# Side-chain swaps in a nanobody against a Psychromonas PilZ protein

A site that mixes acidic, polar and hydrophobic groups is difficult to cover: burying nonpolar surface releases water, but every polar group buried alongside it needs a new partner. The target here, a PilZ domain-containing protein from Psychromonas, poses this problem to a nanobody (VHH). All structures and binding effects described below are computed, not measured.

Target sequence: MKDKREFPPIHPIGYCILSREGATDLETWQSNILEITAQGASIQCPDNWPGIQNDNVRMTLILEGEDIELKLSGIIMHQQPGVLGINFLSLNLDSAAHLQRVIELDIAKKIKNNESINA

Starting nanobody: QVQLQESGGGLVQAGGSLRLSCAASGRTFRIQVVGWFRQAPGKEREFVAAIFWKSSNSYDADSVKGRFAISRDNAKNTVYLQMNSLKPEDTAVYYCAAKVKNSISSNSEKYDYWGQGTQVTVSS

The two are predicted to dock like this:
């Protein structure tokens, strides 16, 4: 599948609800979102996070004061002090369109704010 | 350090509703998650629902999804469990639990503080 367009990373106000696939108990963490791209996200690493690279995760991204909720699946790509980097595994059509819309709206807000400042 | 007190239990007919309350006192600033567990006679304690103390995000067990709703009032240091469309299999002692780590877990061993429980009995 081909996507000719790459969006710049966005830094929305929001948090991620994160759980591991295949865990025997329900466990779900809440952490701040650091960055979102079309292909993945980085989040603040939760305290005592037990996952490792290549773990499958489910995540809910809650943006703009809970007005926007994205449910996604992903893979842990890297773990650095304080940061989890996650690639999205596959997006259903609704989630992919919603993610693209959120990115486009954030970009449009930045352009509008710059226009107001320059006026 | 944290004390939890449940209230609101009782006897109700099937299809009815109850609202449970869990009031927290003591060093409540330590609490990150509050949840409800239940234990029927002869069964293991099971997860019902939990909520992050500082957000509106919550998680419900599949067996109660759509029927129970957890909520919080941090000004009163209280968490509520609204139980609707009650069934006889909801009969149990309901326990409030709190944890200091910021994750919701269905494993009761992960919770640091417990109330004494309140009985809910659903008659058919």
């Amino acid at each position: 599948m081909k996507d000719k367009r790459e969006f710049p990373p966005i830094h929305p106000i929001g948090y991620c609800i994160l759980s591991r696939e295949g865990a025997t108990d329900l466990e779900t963490w809440q952490s701040n979102i650091l960055e979102i791209t079309a292909q993945g996200a980085s989040i603040q690493c939760p305290d005592n996070w037990p996952g490792i690279q290549n773990d499958n995760v489910r995540m809910t991204l809650i943006l703009e004061g809970e007005d926007i909720e994205l449910k996604l699946s992903g893979i842990i790509m890297h773990q650095q002090p304080g940061v989890l980097g996650i690639n999205f595994l596959s997006l259903n059509l609704d989630s992919a369109a919603h993610l693209q819309r959120v990115i486009e709206l954030d970009i449009a807000k930045k352009i509008k704010n710059n226009e107001s400042i320059n006026a | 350090q944290v004390q939890l007190q449940e209230s609101g239990g009782g006897l109700v007919q099937a299809g009815g509703s109850l609202r449970l309350s869990c009031a927290a006192s003591g060093r409540t600033f330590r609490i990150q998650v509050v949840g409800w567990f239940r234990q029927a006679p002869g069964k293991e304690r099971e997860f019902v629902a939990a909520i992050f103390w500082k957000s509106s995000n919550s998680y419900d067990a599949d067996s109660v999804k759509g029927r129970f709703a957890i909520s919080r009032d941090n000004a009163k240091n209280t968490v509520y469990l609204q139980m609707n469309s009650l069934k006889p299999e909801d009969t149990a002692v309901y326990y409030c639990a709190a944890k200091v780590k910021n994750s919701i877990s269905s494993n009761s061993e992960k919770y640091d503080y417990w109330g004494q429980g309140t009985q809910v009995t659903v008659s058919s």

Numbering runs sequentially along each chain, without an antibody scheme. Each design derives from the best one so far, called the parent.

## N102G+N107D

The predicted effect of N102G+N107D, both in the binder's CDR3 loop, is negative, and the parent stays. Glycine adds flexibility and aspartate adds negative charge. Neither this design nor the starting nanobody can be placed reliably on the target, so contacts offer no explanation.

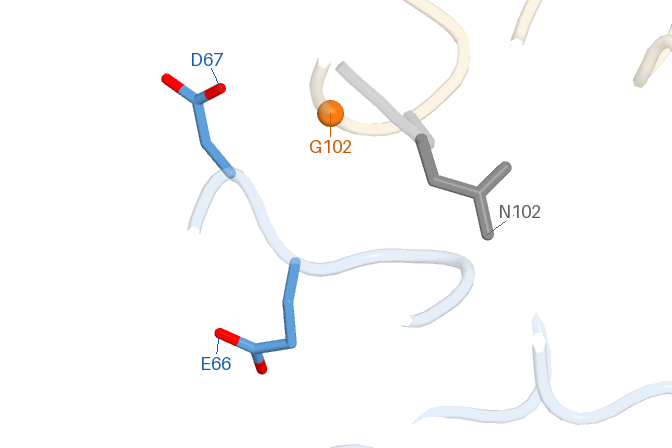
N102G near target Glu66 and Asp67, with the old binder laid onto the new pose, the old side chain gray, the new residue orange and target residues blue. Here and below, any dashes link polar atoms that lie close in one sampled model; some don't hold up in repeat predictions, and the text doesn't count them.

## F52Y

F52Y, in CDR2, is predicted to boost binding, and this design becomes the parent. A defined binding mode now emerges. Binder Tyr52 hydrogen-bonds to the backbone of target Thr28, Trp29 and Gln30 and to the Thr28 side chain, and rests against Gln30. The swap adds only a hydroxyl, which probably anchors the ring beside the polar groups of this target strand.

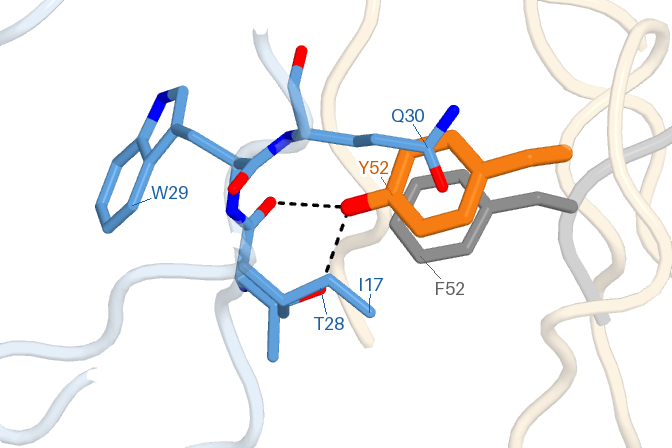
F52Y with target Ile17, Thr28, Trp29 and Gln30.

## S103L

Predicted binding is much weaker with S103L in CDR3. The parent's Ser103 lies against target Trp29, whereas the leucine design has no dependable placement. Leucine often suits a tryptophan neighbor, but its branched, nonpolar side chain may fit poorly here.

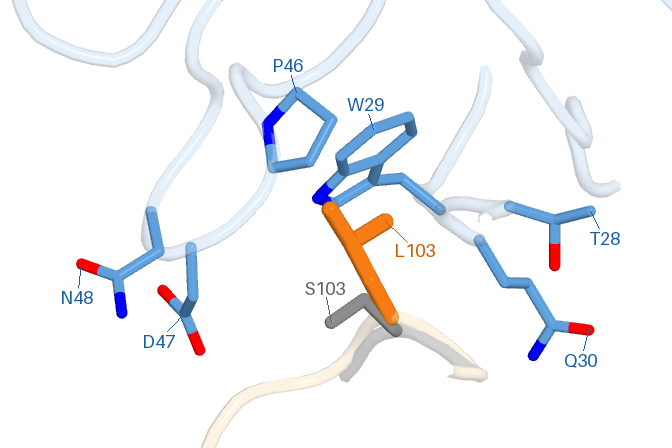
S103L laid onto the parent's pose, with target Thr28, Trp29, Gln30, Pro46, Asp47 and Asn48.

## S103I

S103I is computed to be strongly unfavorable. The contact between binder Ser103 and target Trp29 gives way to an uncertain complex. Since isoleucine and leucine branch at different carbons, their shared aliphatic bulk is a likelier cause than the branch position.

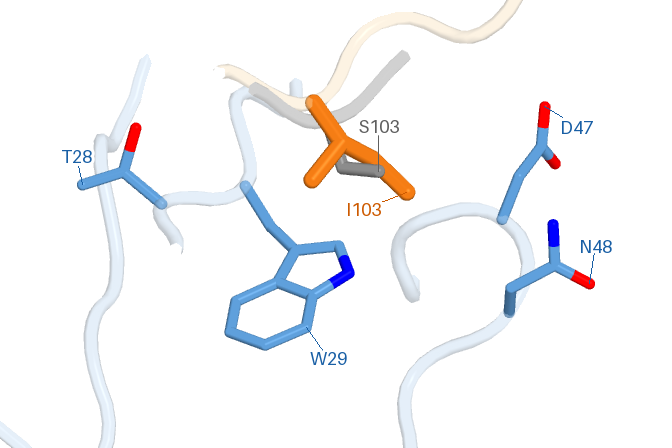
S103I with target Thr28, Trp29, Asp47 and Asn48.

## Y52Q+S106L

The design with Y52Q+S106L, spanning CDR2 and CDR3, is far inferior by the score. In the parent, Tyr52 bonds to the target strand from Thr28 to Gln30, and Ser106 hydrogen-bonds to the backbone of target Leu26 through both main chain and side chain. Both hydroxyls are removed and the binding mode becomes unclear, but the loss cannot be divided between the swaps.

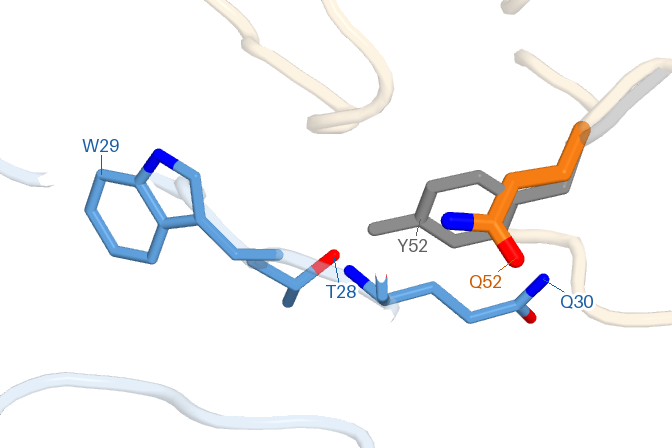
Y52Q overlaid on the parent's pose, with target Thr28, Trp29 and Gln30.

## I104Y

I104Y, in CDR3, is predicted to diminish binding sharply. The parent's Ile104 forms a main-chain hydrogen bond with the backbone of target Thr28, as paired β-strands do. Tyrosine could make the same bond, yet no reliable complex results, suggesting that its large ring prevents the backbones from lining up.

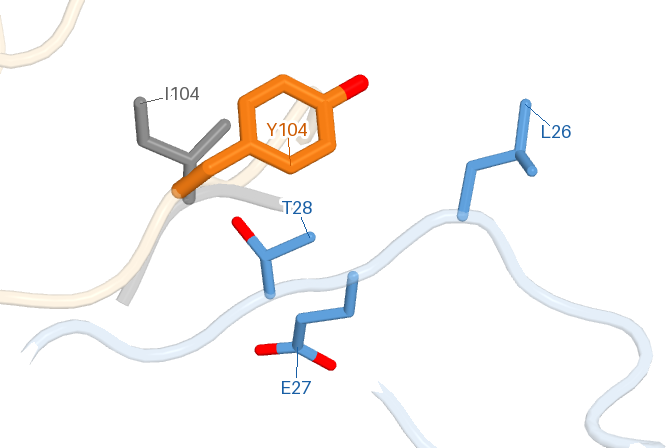
I104Y with target Leu26, Glu27 and Thr28.

## S55R+V100L

S55R+V100L has a strongly negative predicted effect. In the parent, Ser55 of CDR2 hydrogen-bonds to target Gln30, while Val100 of CDR3 makes no lasting target contact. The new design has no settled position. Arginine may crowd the interface, or leucine may reshape CDR3; the pair leaves both possibilities open.

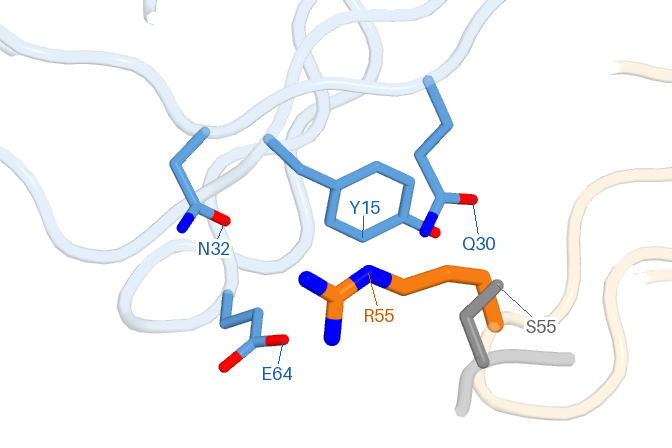
S55R with target Tyr15, Gln30, Asn32 and Glu64.

## Y52L

With Y52L, predicted binding is far weaker. Leucine has no side-chain group to replace the hydrogen bonds from binder Tyr52 to target Thr28, Trp29 and Gln30, and the complex becomes ill-defined. As with the original phenylalanine, hydrophobic surface alone appears insufficient.

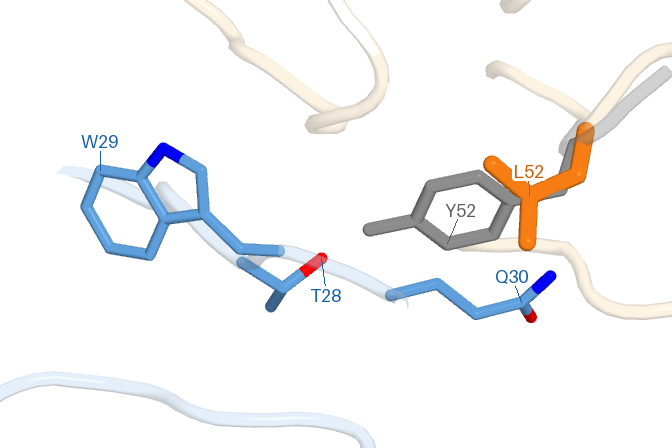
Y52L laid onto the parent's pose, with target Thr28, Trp29 and Gln30.

## K101S+I104D

The CDR3 pair K101S+I104D is computed to be highly unfavorable. The parent's Lys101 leans on target loop residues Asp47 and Asn48, and its Ile104 pairs with the target Thr28 backbone. No trustworthy arrangement remains after the swaps. Losing a positive charge and adding a negative one plausibly suits this acidic region poorly, although neither change is isolated.

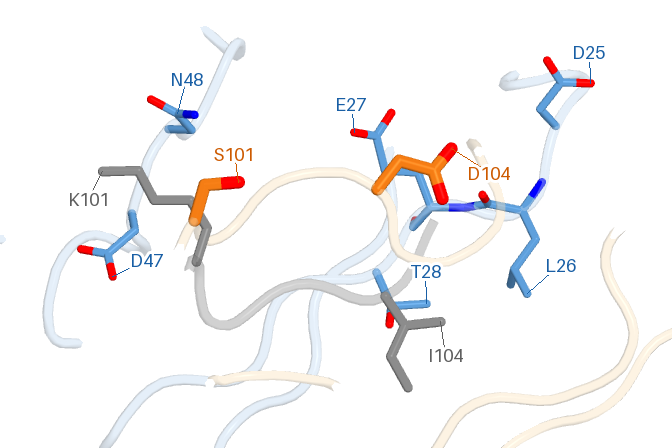
K101S+I104D overlaid on the parent's pose, with target Asp25, Leu26, Glu27, Thr28, Asp47 and Asn48.

## N102S

N102S is inferior to the parent by the score. Binder Asn102 hydrogen-bonds to the backbone of target Gln30 through both its main chain and its side chain. With serine the placement is uncertain, perhaps because the shorter side chain cannot reach as the amide does.

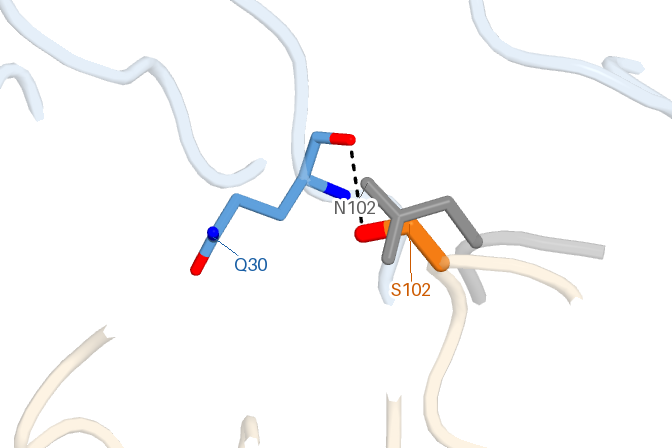
N102S beside target Gln30.

## N102D

N102D is predicted to diminish binding. Aspartate keeps the shape of binder Asn102, but its carboxylate cannot donate a hydrogen bond to the target Gln30 backbone, and the binding mode is again unresolved. Together with the serine result, this suggests that both reach and donor chemistry matter.

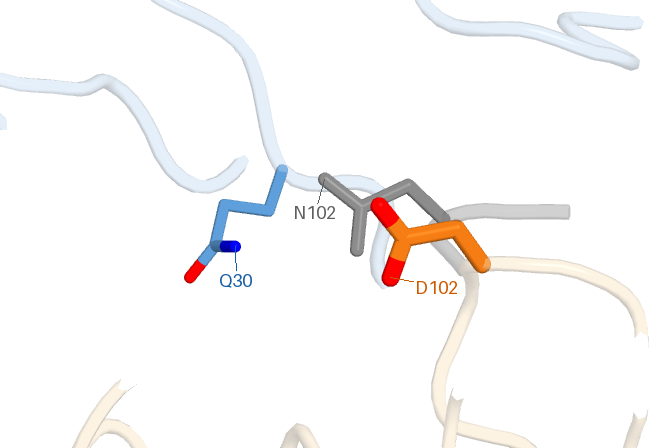
N102D beside target Gln30.

## S55G+K110F

S55G+K110F leaves predicted binding about the same and is not carried forward. The bond from binder Ser55 to target Gln30 disappears, and Gly55 only grazes target Glu66. Binder Lys54, however, gains a backbone hydrogen bond with Gln30, which may compensate. In CDR3, Lys110 merely brushes target Glu27 and Phe110 makes no consistent contact, so little seems at stake there.

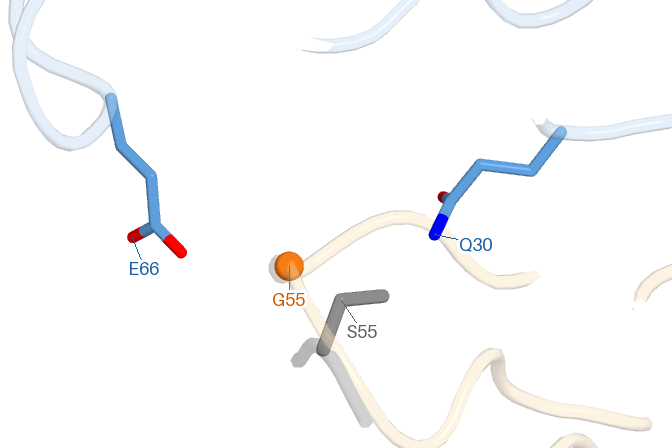
S55G with target Gln30 and Glu66.

## Y52Q

On its own, Y52Q makes predicted binding much weaker. Glutamine can form hydrogen bonds, but no clear interface replaces the one that binder Tyr52 makes with target Thr28, Trp29 and Gln30. The phenylalanine, leucine and glutamine designs together suggest that this position needs a polar tip held out by a rigid ring.

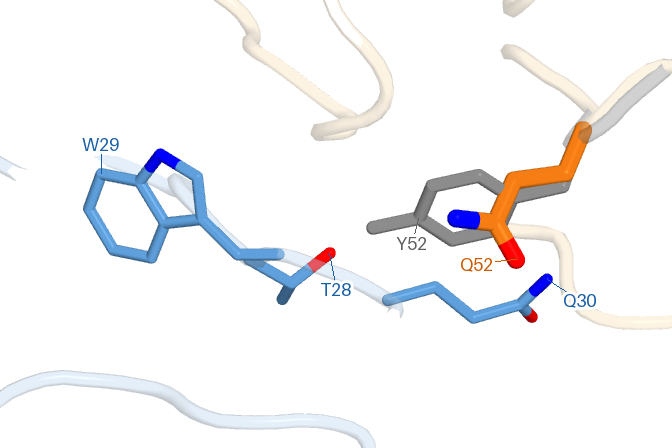
Y52Q laid onto the parent's pose, with target Thr28, Trp29 and Gln30.

## S105K

The predicted effect of S105K, in CDR3, is roughly neutral, so the parent still carries only F52Y. Binder Ser105 has marginal contact with target Leu26 and Glu27, whereas Lys105 lies against target Trp29. Binder Ser56 meanwhile loses a hydrogen bond to target Glu66, and the changes may offset each other.

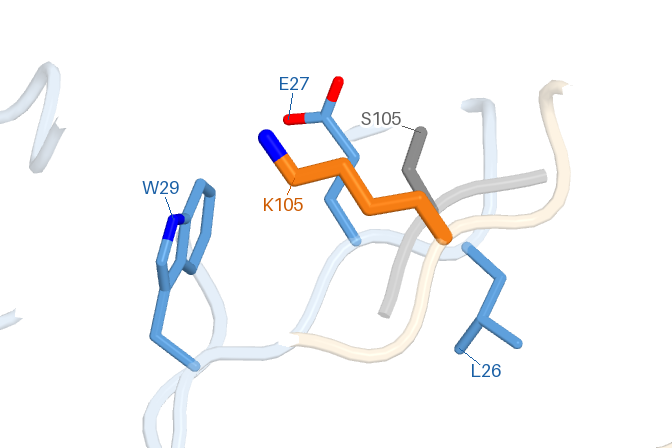
S105K with target Leu26, Glu27 and Trp29.

## S103H+I104V

S103H+I104V is computed to be favorable, and both CDR3 swaps join the parent. Binder His103 keeps the contact with target Trp29 and adds a hydrogen bond to Glu27. Binder Val104 preserves backbone pairing with target Thr28 and now also meets Leu26. Elsewhere, binder Ser105 gains a hydrogen bond to target Glu27, while binder Ser56 loses its bond to target Glu66.

Histidine is flat and polar, which may let it fit where leucine and isoleucine do not, so size alone is unlikely to explain those results. Valine retains isoleucine's strand-favoring β-branch with less bulk. Neither swap can be credited separately.

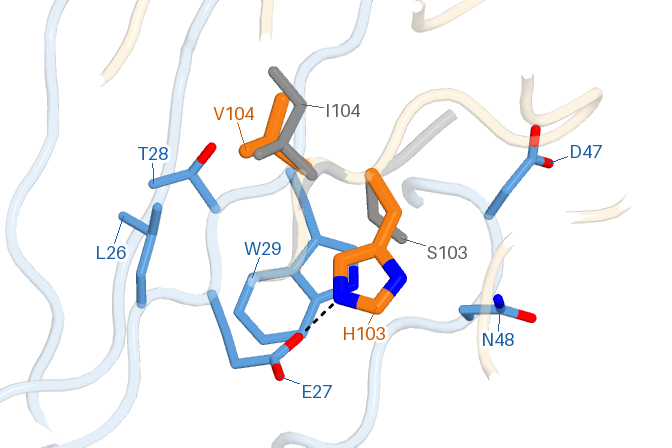
S103H+I104V with target Leu26, Glu27, Thr28, Trp29, Asp47 and Asn48.

## N57V

Predicted binding is stronger with N57V in CDR2, and the swap is kept. Binder Asn57 contacts target Ile17, while Val57 sits against both Ile17 and Ile62. Valine probably matches these nonpolar strand residues better and avoids the cost of stripping water from an amide.

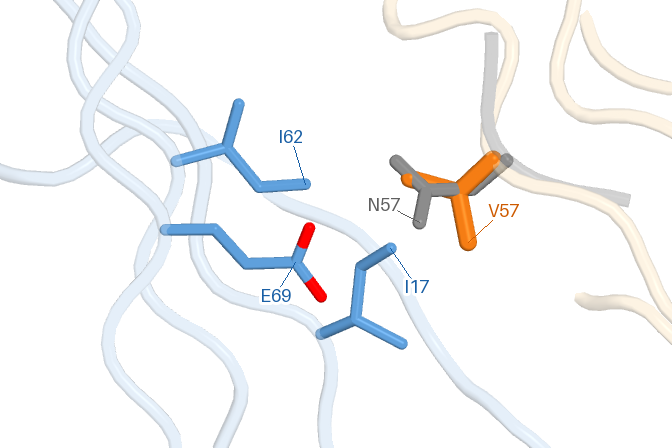
N57V with target Ile17, Ile62 and Glu69.

## F52Y+N57V+S103H+I104V

The best design overall carries F52Y+N57V+S103H+I104V. Its predicted binding is far stronger than that of the starting nanobody, and its modelled interface is well defined.

Final nanobody: QVQLQESGGGLVQAGGSLRLSCAASGRTFRIQVVGWFRQAPGKEREFVAAIYWKSSVSYDADSVKGRFAISRDNAKNTVYLQMNSLKPEDTAVYYCAAKVKNHVSSNSEKYDYWGQGTQVTVSS

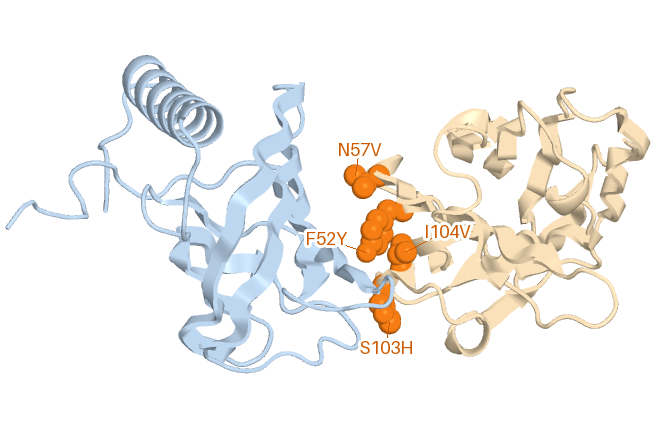
The whole final complex, with the target pale blue, the binder pale orange and side chains that differ from the start as orange spheres.

## What this target asks of a binder

The predictions favor a binder that follows the target backbone from Leu26 to Gln30. Binder Asn102, Val104 and Ser106 pair through their main chains with target Gln30, Thr28 and Leu26, respectively, while binder Tyr52 brings its hydroxyl to the same stretch. Tyrosine is preferred at binder position 52, asparagine at 102, and a compact β-branched residue at 104.

Around this core, the favored side chains match the local chemistry. Binder Val57 covers target Ile17 and Ile62, while binder Tyr59 and framework Phe47 meet target Leu26. Binder His103 lies on target Trp29 and, like binder Ser105, hydrogen-bonds to target Glu27. Binder Lys101 rests beside target Asp47. There is some latitude at binder positions 55, 105 and 110, where S105K and S55G+K110F change little.

The predictions disfavor phenylalanine, leucine or glutamine at binder position 52, serine or aspartate at 102, leucine or isoleucine at 103, and tyrosine at 104. On the evidence of paired swaps only, they also argue against arginine at 55 with leucine at 100, and against making CDR3 more negative beside this acidic surface.